# Substitutions in a nanobody designed against ferredoxin:thioredoxin reductase

The starting design is a 126-residue nanobody that sits against its target, ferredoxin:thioredoxin reductase, with all three CDR loops. The structures and binding effects described here are computed predictions, and none has been measured. Numbering is sequential along each chain, with no antibody scheme.

Target sequence: MDAQELYEQLKKIQEARGYRFNADMSLTMPLMRSLLANRERYGYMACPCRLASGTFDSDRDIICPCEYRDADLDEFGSCFCGLYVTDEWNKNPELRTTVPERRPPEKLLAALGKK

Starting design: EVQLVESGGGVVQPGGSLRLSCAASGFIPGAPMSYWYRQAAGIERELIASILPFDITIYVKSVKGRFTISRDNSENTMYLQMNSLRAEDTGLYYCAKSLTANLDDLDEVPDDLDYWGQGTLVTVSS

In CDR1, binder Phe27 lies among target Leu27, Trp89 and Arg96, while binder Gly30 makes a backbone hydrogen bond with target Phe80. Phe54 of CDR2 rests on target Glu101, Pro105 and Leu108. In CDR3, residues 99 to 101 run from around target Leu31 and Ser34 to the target loop spanning Pro48 to Leu51. Each mutant is made from, and compared with, the parent sequence, meaning the best design so far.

## I28W

Q: Ile28 in CDR1 only grazes target Thr98. What does a larger tryptophan do here?

A: The substitution is predicted to be neutral and is not kept. Tryptophan also just grazes Thr98, so its extra surface apparently goes unused.

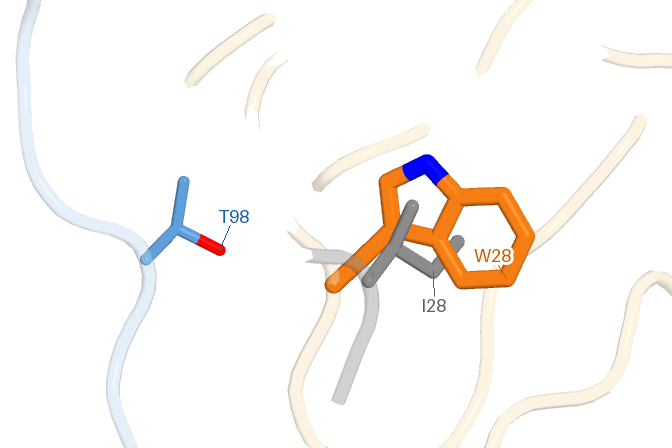
I28W beside target Thr98, with the old side chain gray, the new one orange and the target blue. Throughout, dashed lines are the polar contacts of just the one model drawn; the text counts only contacts that most of the models share.

## L52K

Q: Leu52 in CDR2 makes marginal contact with target Leu51. How does lysine fare?

A: Lysine is predicted to diminish binding, so leucine stays. The mutant cannot be placed reliably on the target. One possible cause is the cost of bringing a charge near a nonpolar side chain.

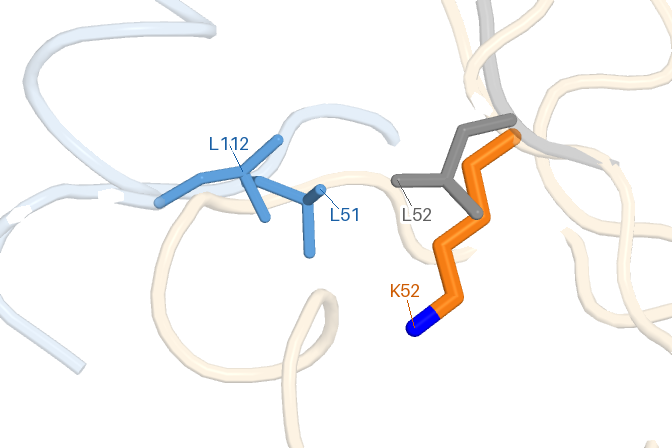
L52K laid onto the parent's pose, with target Leu51 and Leu112.

## P29E

Q: Pro29 in CDR1 rests against target Leu27 and Cys81. What follows if it becomes glutamate?

A: The change is expected to reduce affinity and is dropped. No dependable binding pose emerges. A carboxylate is costly to remove from water, and this largely nonpolar patch probably offers little in return.

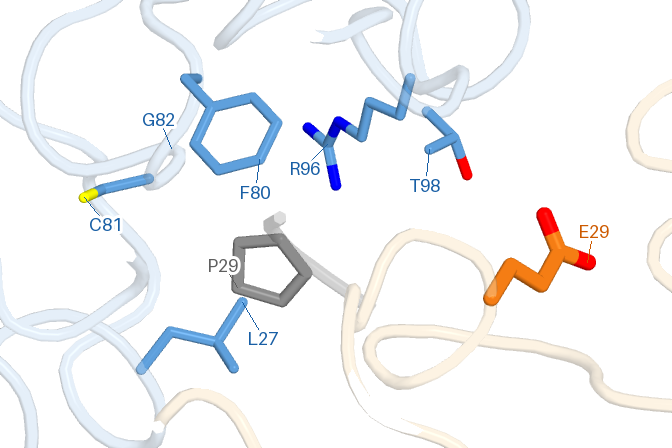
P29E overlaid on the parent's pose, near target Leu27, Phe80 and Cys81.

## N102Y

Q: Asn102 in CDR3 brushes target Arg41. What is the effect of tyrosine?

A: Predicted binding is essentially unchanged, and the parent sequence stands. Tyrosine does settle against Arg41, as aromatic rings often do with arginine, but an added contact need not bring a net gain.

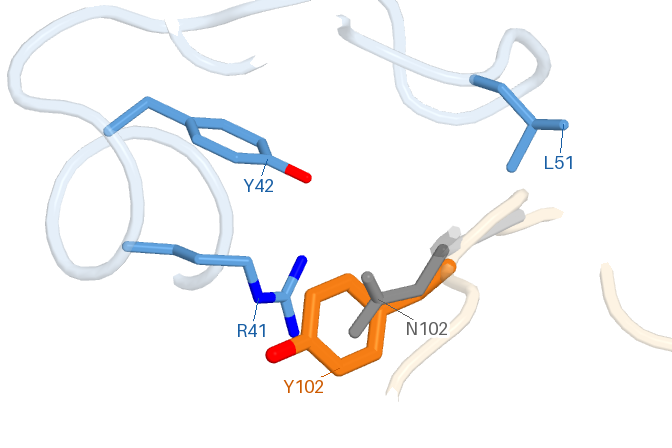
N102Y with target Arg41, Tyr42 and Leu51.

## N102L

Q: What if the same binder Asn102, at the edge of target Arg41, becomes leucine?

A: This too is predicted to be neutral, and asparagine remains. Leucine finds no consistent partner, and binder Phe27 loses contact with target Leu27. In this pose, position 102 seems to contribute little.

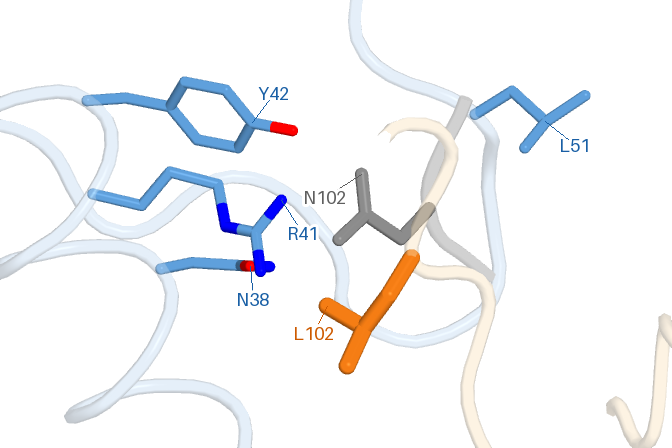
N102L with target Asn38, Arg41, Tyr42 and Leu51.

## L106Y

Q: Leu106 in CDR3 leans on target Leu112. How does tyrosine compare?

A: Expected affinity stays about level, so the parent sequence is retained. Tyrosine meets the same Leu112, which suggests that either side chain supplies enough nonpolar surface.

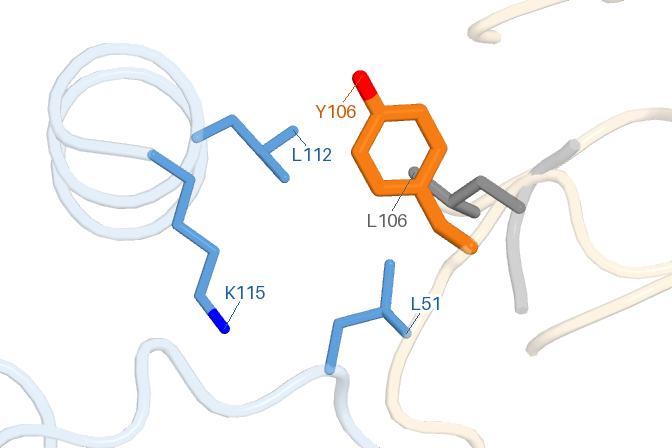
L106Y with target Leu51, Leu112 and Lys115.

## G30D

Q: Gly30 in CDR1 shares a backbone hydrogen bond with target Phe80. What happens with aspartate?

A: Aspartate is predicted to be deleterious and is not adopted. The mutant's position on the target is uncertain. A charged group may be poorly accommodated next to the hydrophobic Phe80.

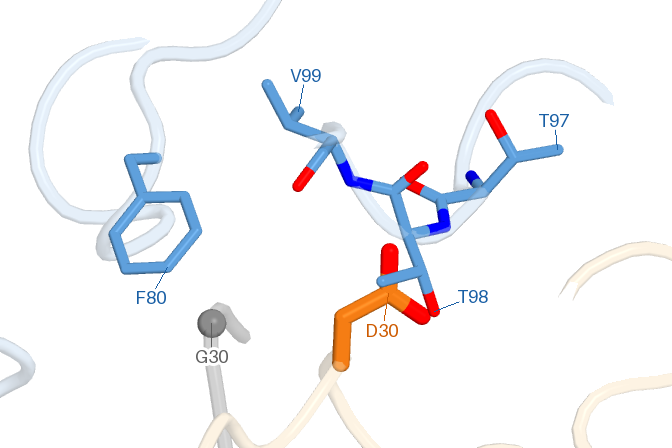
G30D laid onto the parent's pose, with target Phe80, Thr97, Thr98 and Val99.

## P29G

Q: Binder Pro29 contacts target Leu27 and Cys81. What comes of exchanging it for glycine?

A: The exchange is predicted to be neutral, and proline stays. Glycine only skims target Leu27, Phe80 and Cys81, while binder Leu103 gains a contact with target Lys115 that may compensate. Since the ring is dispensable, glutamate's trouble here more likely comes from its charge or bulk.

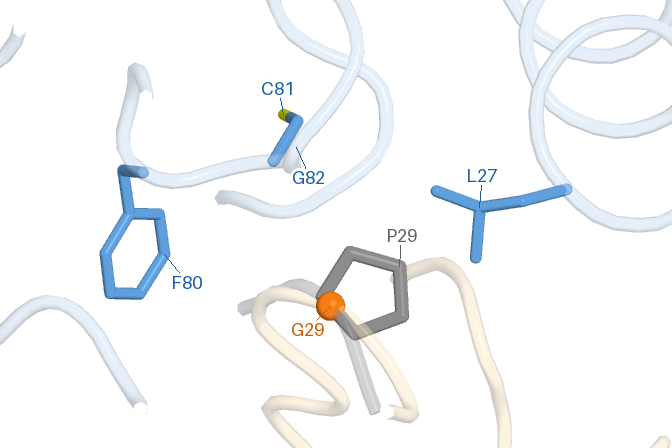
P29G with target Leu27, Phe80, Cys81 and Gly82.

## L99G

Q: Leu99 in CDR3 lies against target Pro30 and Leu31. What does glycine do at this position?

A: It is predicted to diminish binding, leaving the parent sequence as it is. The modelled complex has no well-defined arrangement. Removing the side chain probably sacrifices hydrophobic packing and may also loosen the loop.

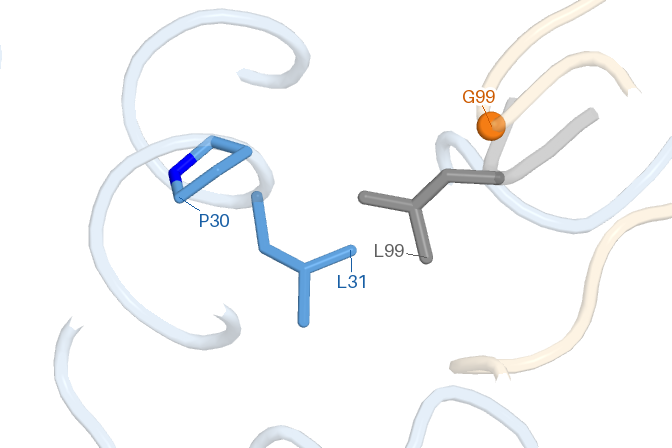
L99G with target Pro30 and Leu31.

## F27T

Q: Phe27 in CDR1 touches target Leu27, Gly82, Trp89, Arg96 and Thr97. How does a threonine mutant fare?

A: Threonine is expected to reduce affinity and is discarded. With no trustworthy pose to inspect, the likely explanation is that a small polar side chain cannot cover the surface the ring occupies.

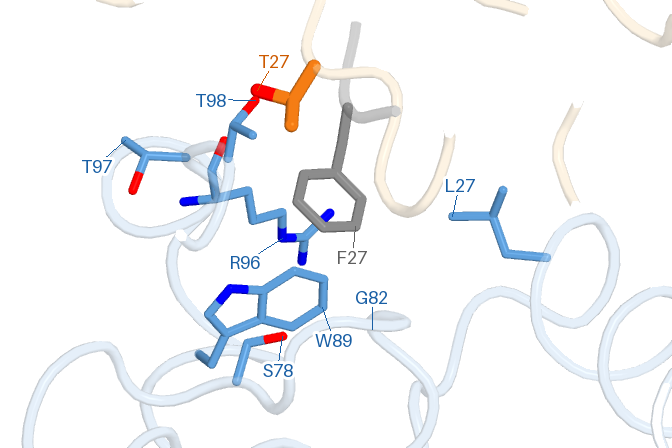
F27T overlaid on the parent's pose, near target Leu27, Gly82, Trp89, Arg96 and Thr97.

## T100N

Q: Thr100 in CDR3 sits against target Ser34 and Pro48. What results from asparagine?

A: Asparagine is predicted to boost binding, and this mutant becomes the parent sequence. Asn100 keeps both contacts and hydrogen-bonds to the backbone of Ser34, while its own backbone bonds with target Arg41 and the backbone of Pro48.

Neighboring contacts rearrange. Binder Pro32 gains target Arg50 and Leu51, and binder Leu99 trades target Leu31 for Pro48. The backbone bonds from binder Gly30 to target Phe80 and from binder Ala101 to target Pro48 disappear. The amide, reaching farther than threonine's hydroxyl, plausibly anchors CDR3 well enough to outweigh these losses.

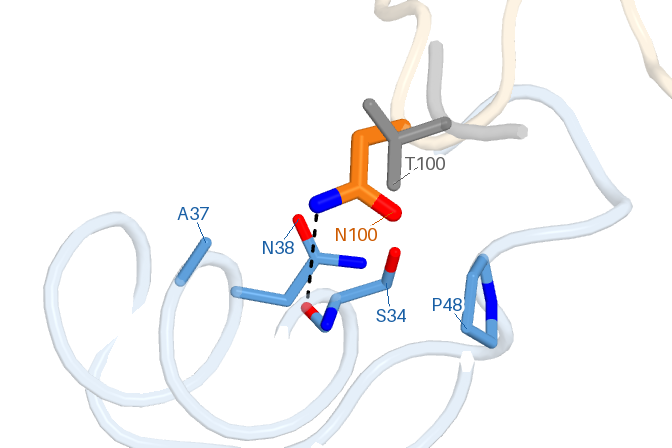
T100N, with the old binder laid onto the new pose, beside target Ser34, Ala37, Asn38 and Pro48.

## L99M

Q: Binder Leu99 now rests on target Pro48 and Cys49. What is the effect of methionine?

A: The substitution is predicted to be beneficial and joins T100N in the parent sequence. Methionine has the same partners, and the backbone bond from binder Asn100 to target Arg41 is lost, so the contacts do not explain the gain. A flexible, unbranched chain may simply fit better.

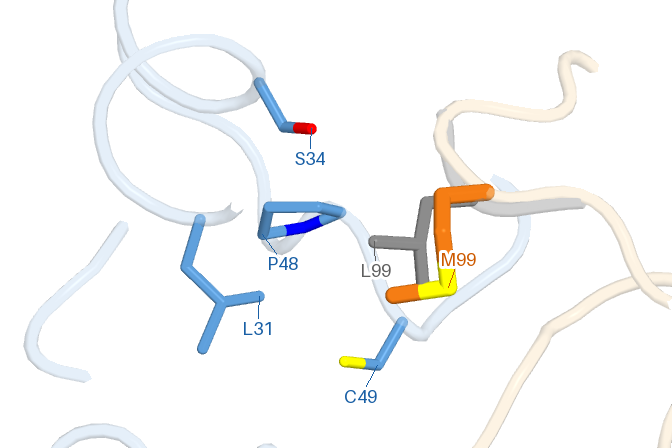
L99M with target Leu31, Ser34, Pro48 and Cys49.

## N102Y on the L99M/T100N parent

Q: Binder Asn102 now lies against target Arg41 and hydrogen-bonds to target Tyr42. What does tyrosine do in this setting?

A: Here it is predicted to be deleterious, so asparagine is retained. The ring touches both residues but lacks the hydrogen bond. Binder Asn100 loses its packing against target Pro48, binder Ala101 loses a backbone bond with target Ala52, and binder Asp104 switches its salt bridge from target Lys115 to Arg41. The same substitution was neutral earlier, probably because asparagine then had no such network to support.

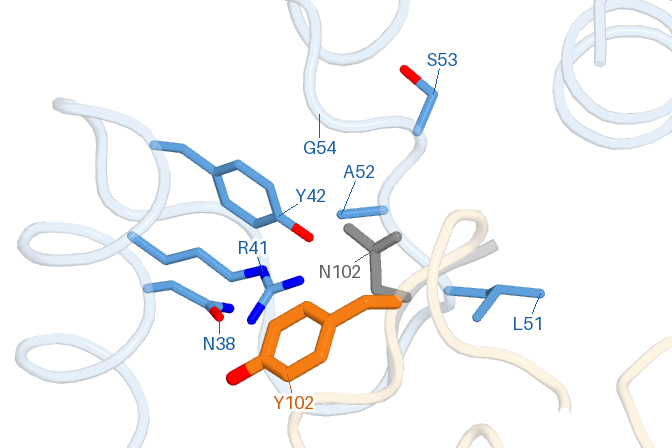
N102Y with target Arg41, Tyr42, Ala52 and their neighbors.

## G30P

Q: Binder Gly30 now only brushes target Cys49 and Phe80. What happens with proline?

A: Proline is expected to enhance affinity, making G30P/L99M/T100N the parent sequence. Its ring nestles against target Cys49, Phe80 and Cys81. Binder Pro29 gains target Leu31, although binder Phe27 gives up target Gly82, Trp89 and Arg96. Unlike aspartate, proline offers uncharged, nonpolar surface, which likely suits this patch, and it may also stiffen CDR1.

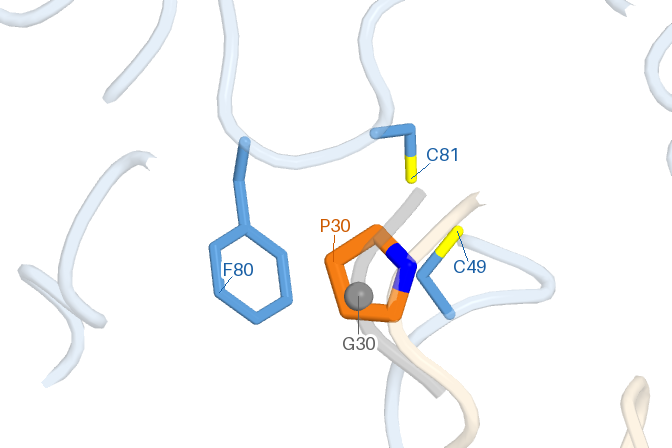
G30P with target Cys49, Phe80 and Cys81.

## F27W

Q: Binder Phe27 is left resting on target Leu27. How does tryptophan compare?

A: It is predicted to be neutral, and phenylalanine stays. The larger ring keeps that contact without adding others, so either aromatic side chain appears to serve.

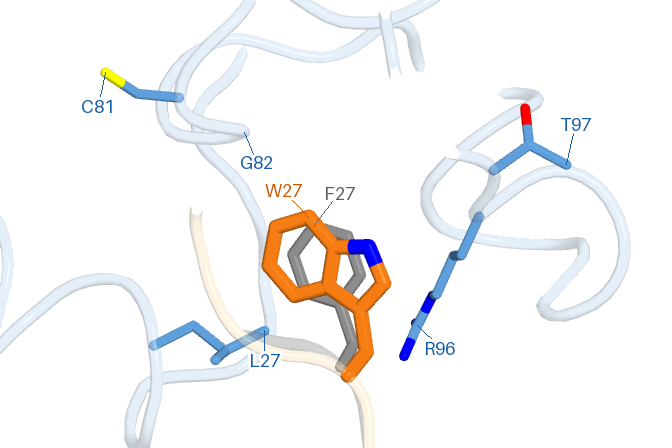
F27W with target Leu27, Cys81, Gly82, Arg96 and Thr97.

## F27L

Q: What if binder Phe27, still against target Leu27, becomes leucine?

A: This substitution is predicted to diminish binding and is not kept. The new side chain hardly reaches target Leu27, and the nanobody shifts. Binder Pro29 loses target Leu31, and binder Pro30 loses target Cys49 and Phe80. Binder Val2 gains a backbone hydrogen bond to target Ser26, and binder Ile28 meets target Arg96 and Thr97, apparently without making up the difference. Together with the threonine and tryptophan mutants, this suggests that an aromatic ring helps position CDR1.

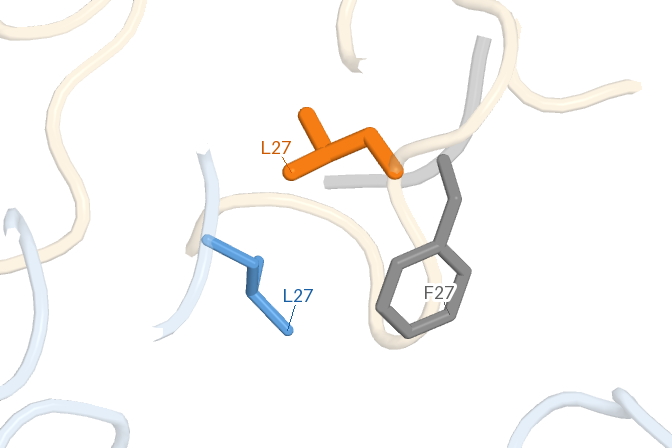
F27L of the binder beside target Leu27.

## What this target wants from a binder

The best design overall is G30P/L99M/T100N, which has a confidently modelled interface and is predicted to bind far better than the starting design.

Final design: EVQLVESGGGVVQPGGSLRLSCAASGFIPPAPMSYWYRQAAGIERELIASILPFDITIYVKSVKGRFTISRDNSENTMYLQMNSLRAEDTGLYYCAKSMNANLDDLDEVPDDLDYWGQGTLVTVSS

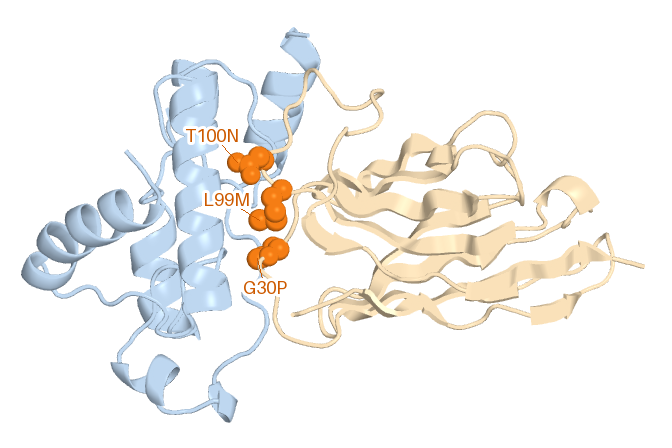
The final complex, with the target pale blue, the binder pale orange and the side chains changed by G30P/L99M/T100N as orange spheres.

The predictions favor nonpolar cover for the target loops at Pro48 to Leu51 and Phe80 to Cys81. Proline at binder position 30 and methionine at 99 supply part of it, while binder Pro32, Met33, Leu52, Pro53, Leu103 and Leu106 gather around target Leu51. An aromatic residue is preferred at binder position 27. Binder Phe54 and Leu103 also cover the target helix around Leu108, though neither was varied.

Along the target helix from Ser34 to Tyr42, the predictions favor hydrogen-bonding side chains, with asparagine at binder positions 100 and 102. Binder Asp104 and Asp105, also unvaried, form modelled salt bridges with target Lys115 and Arg41, respectively.

The predictions disfavor the charged residues tried at binder positions 29, 30 and 52, glycine at 99, threonine or leucine at 27, and tyrosine at 102 once asparagine there is hydrogen-bonded. Larger aromatic side chains at 28 and 106 bring no predicted benefit.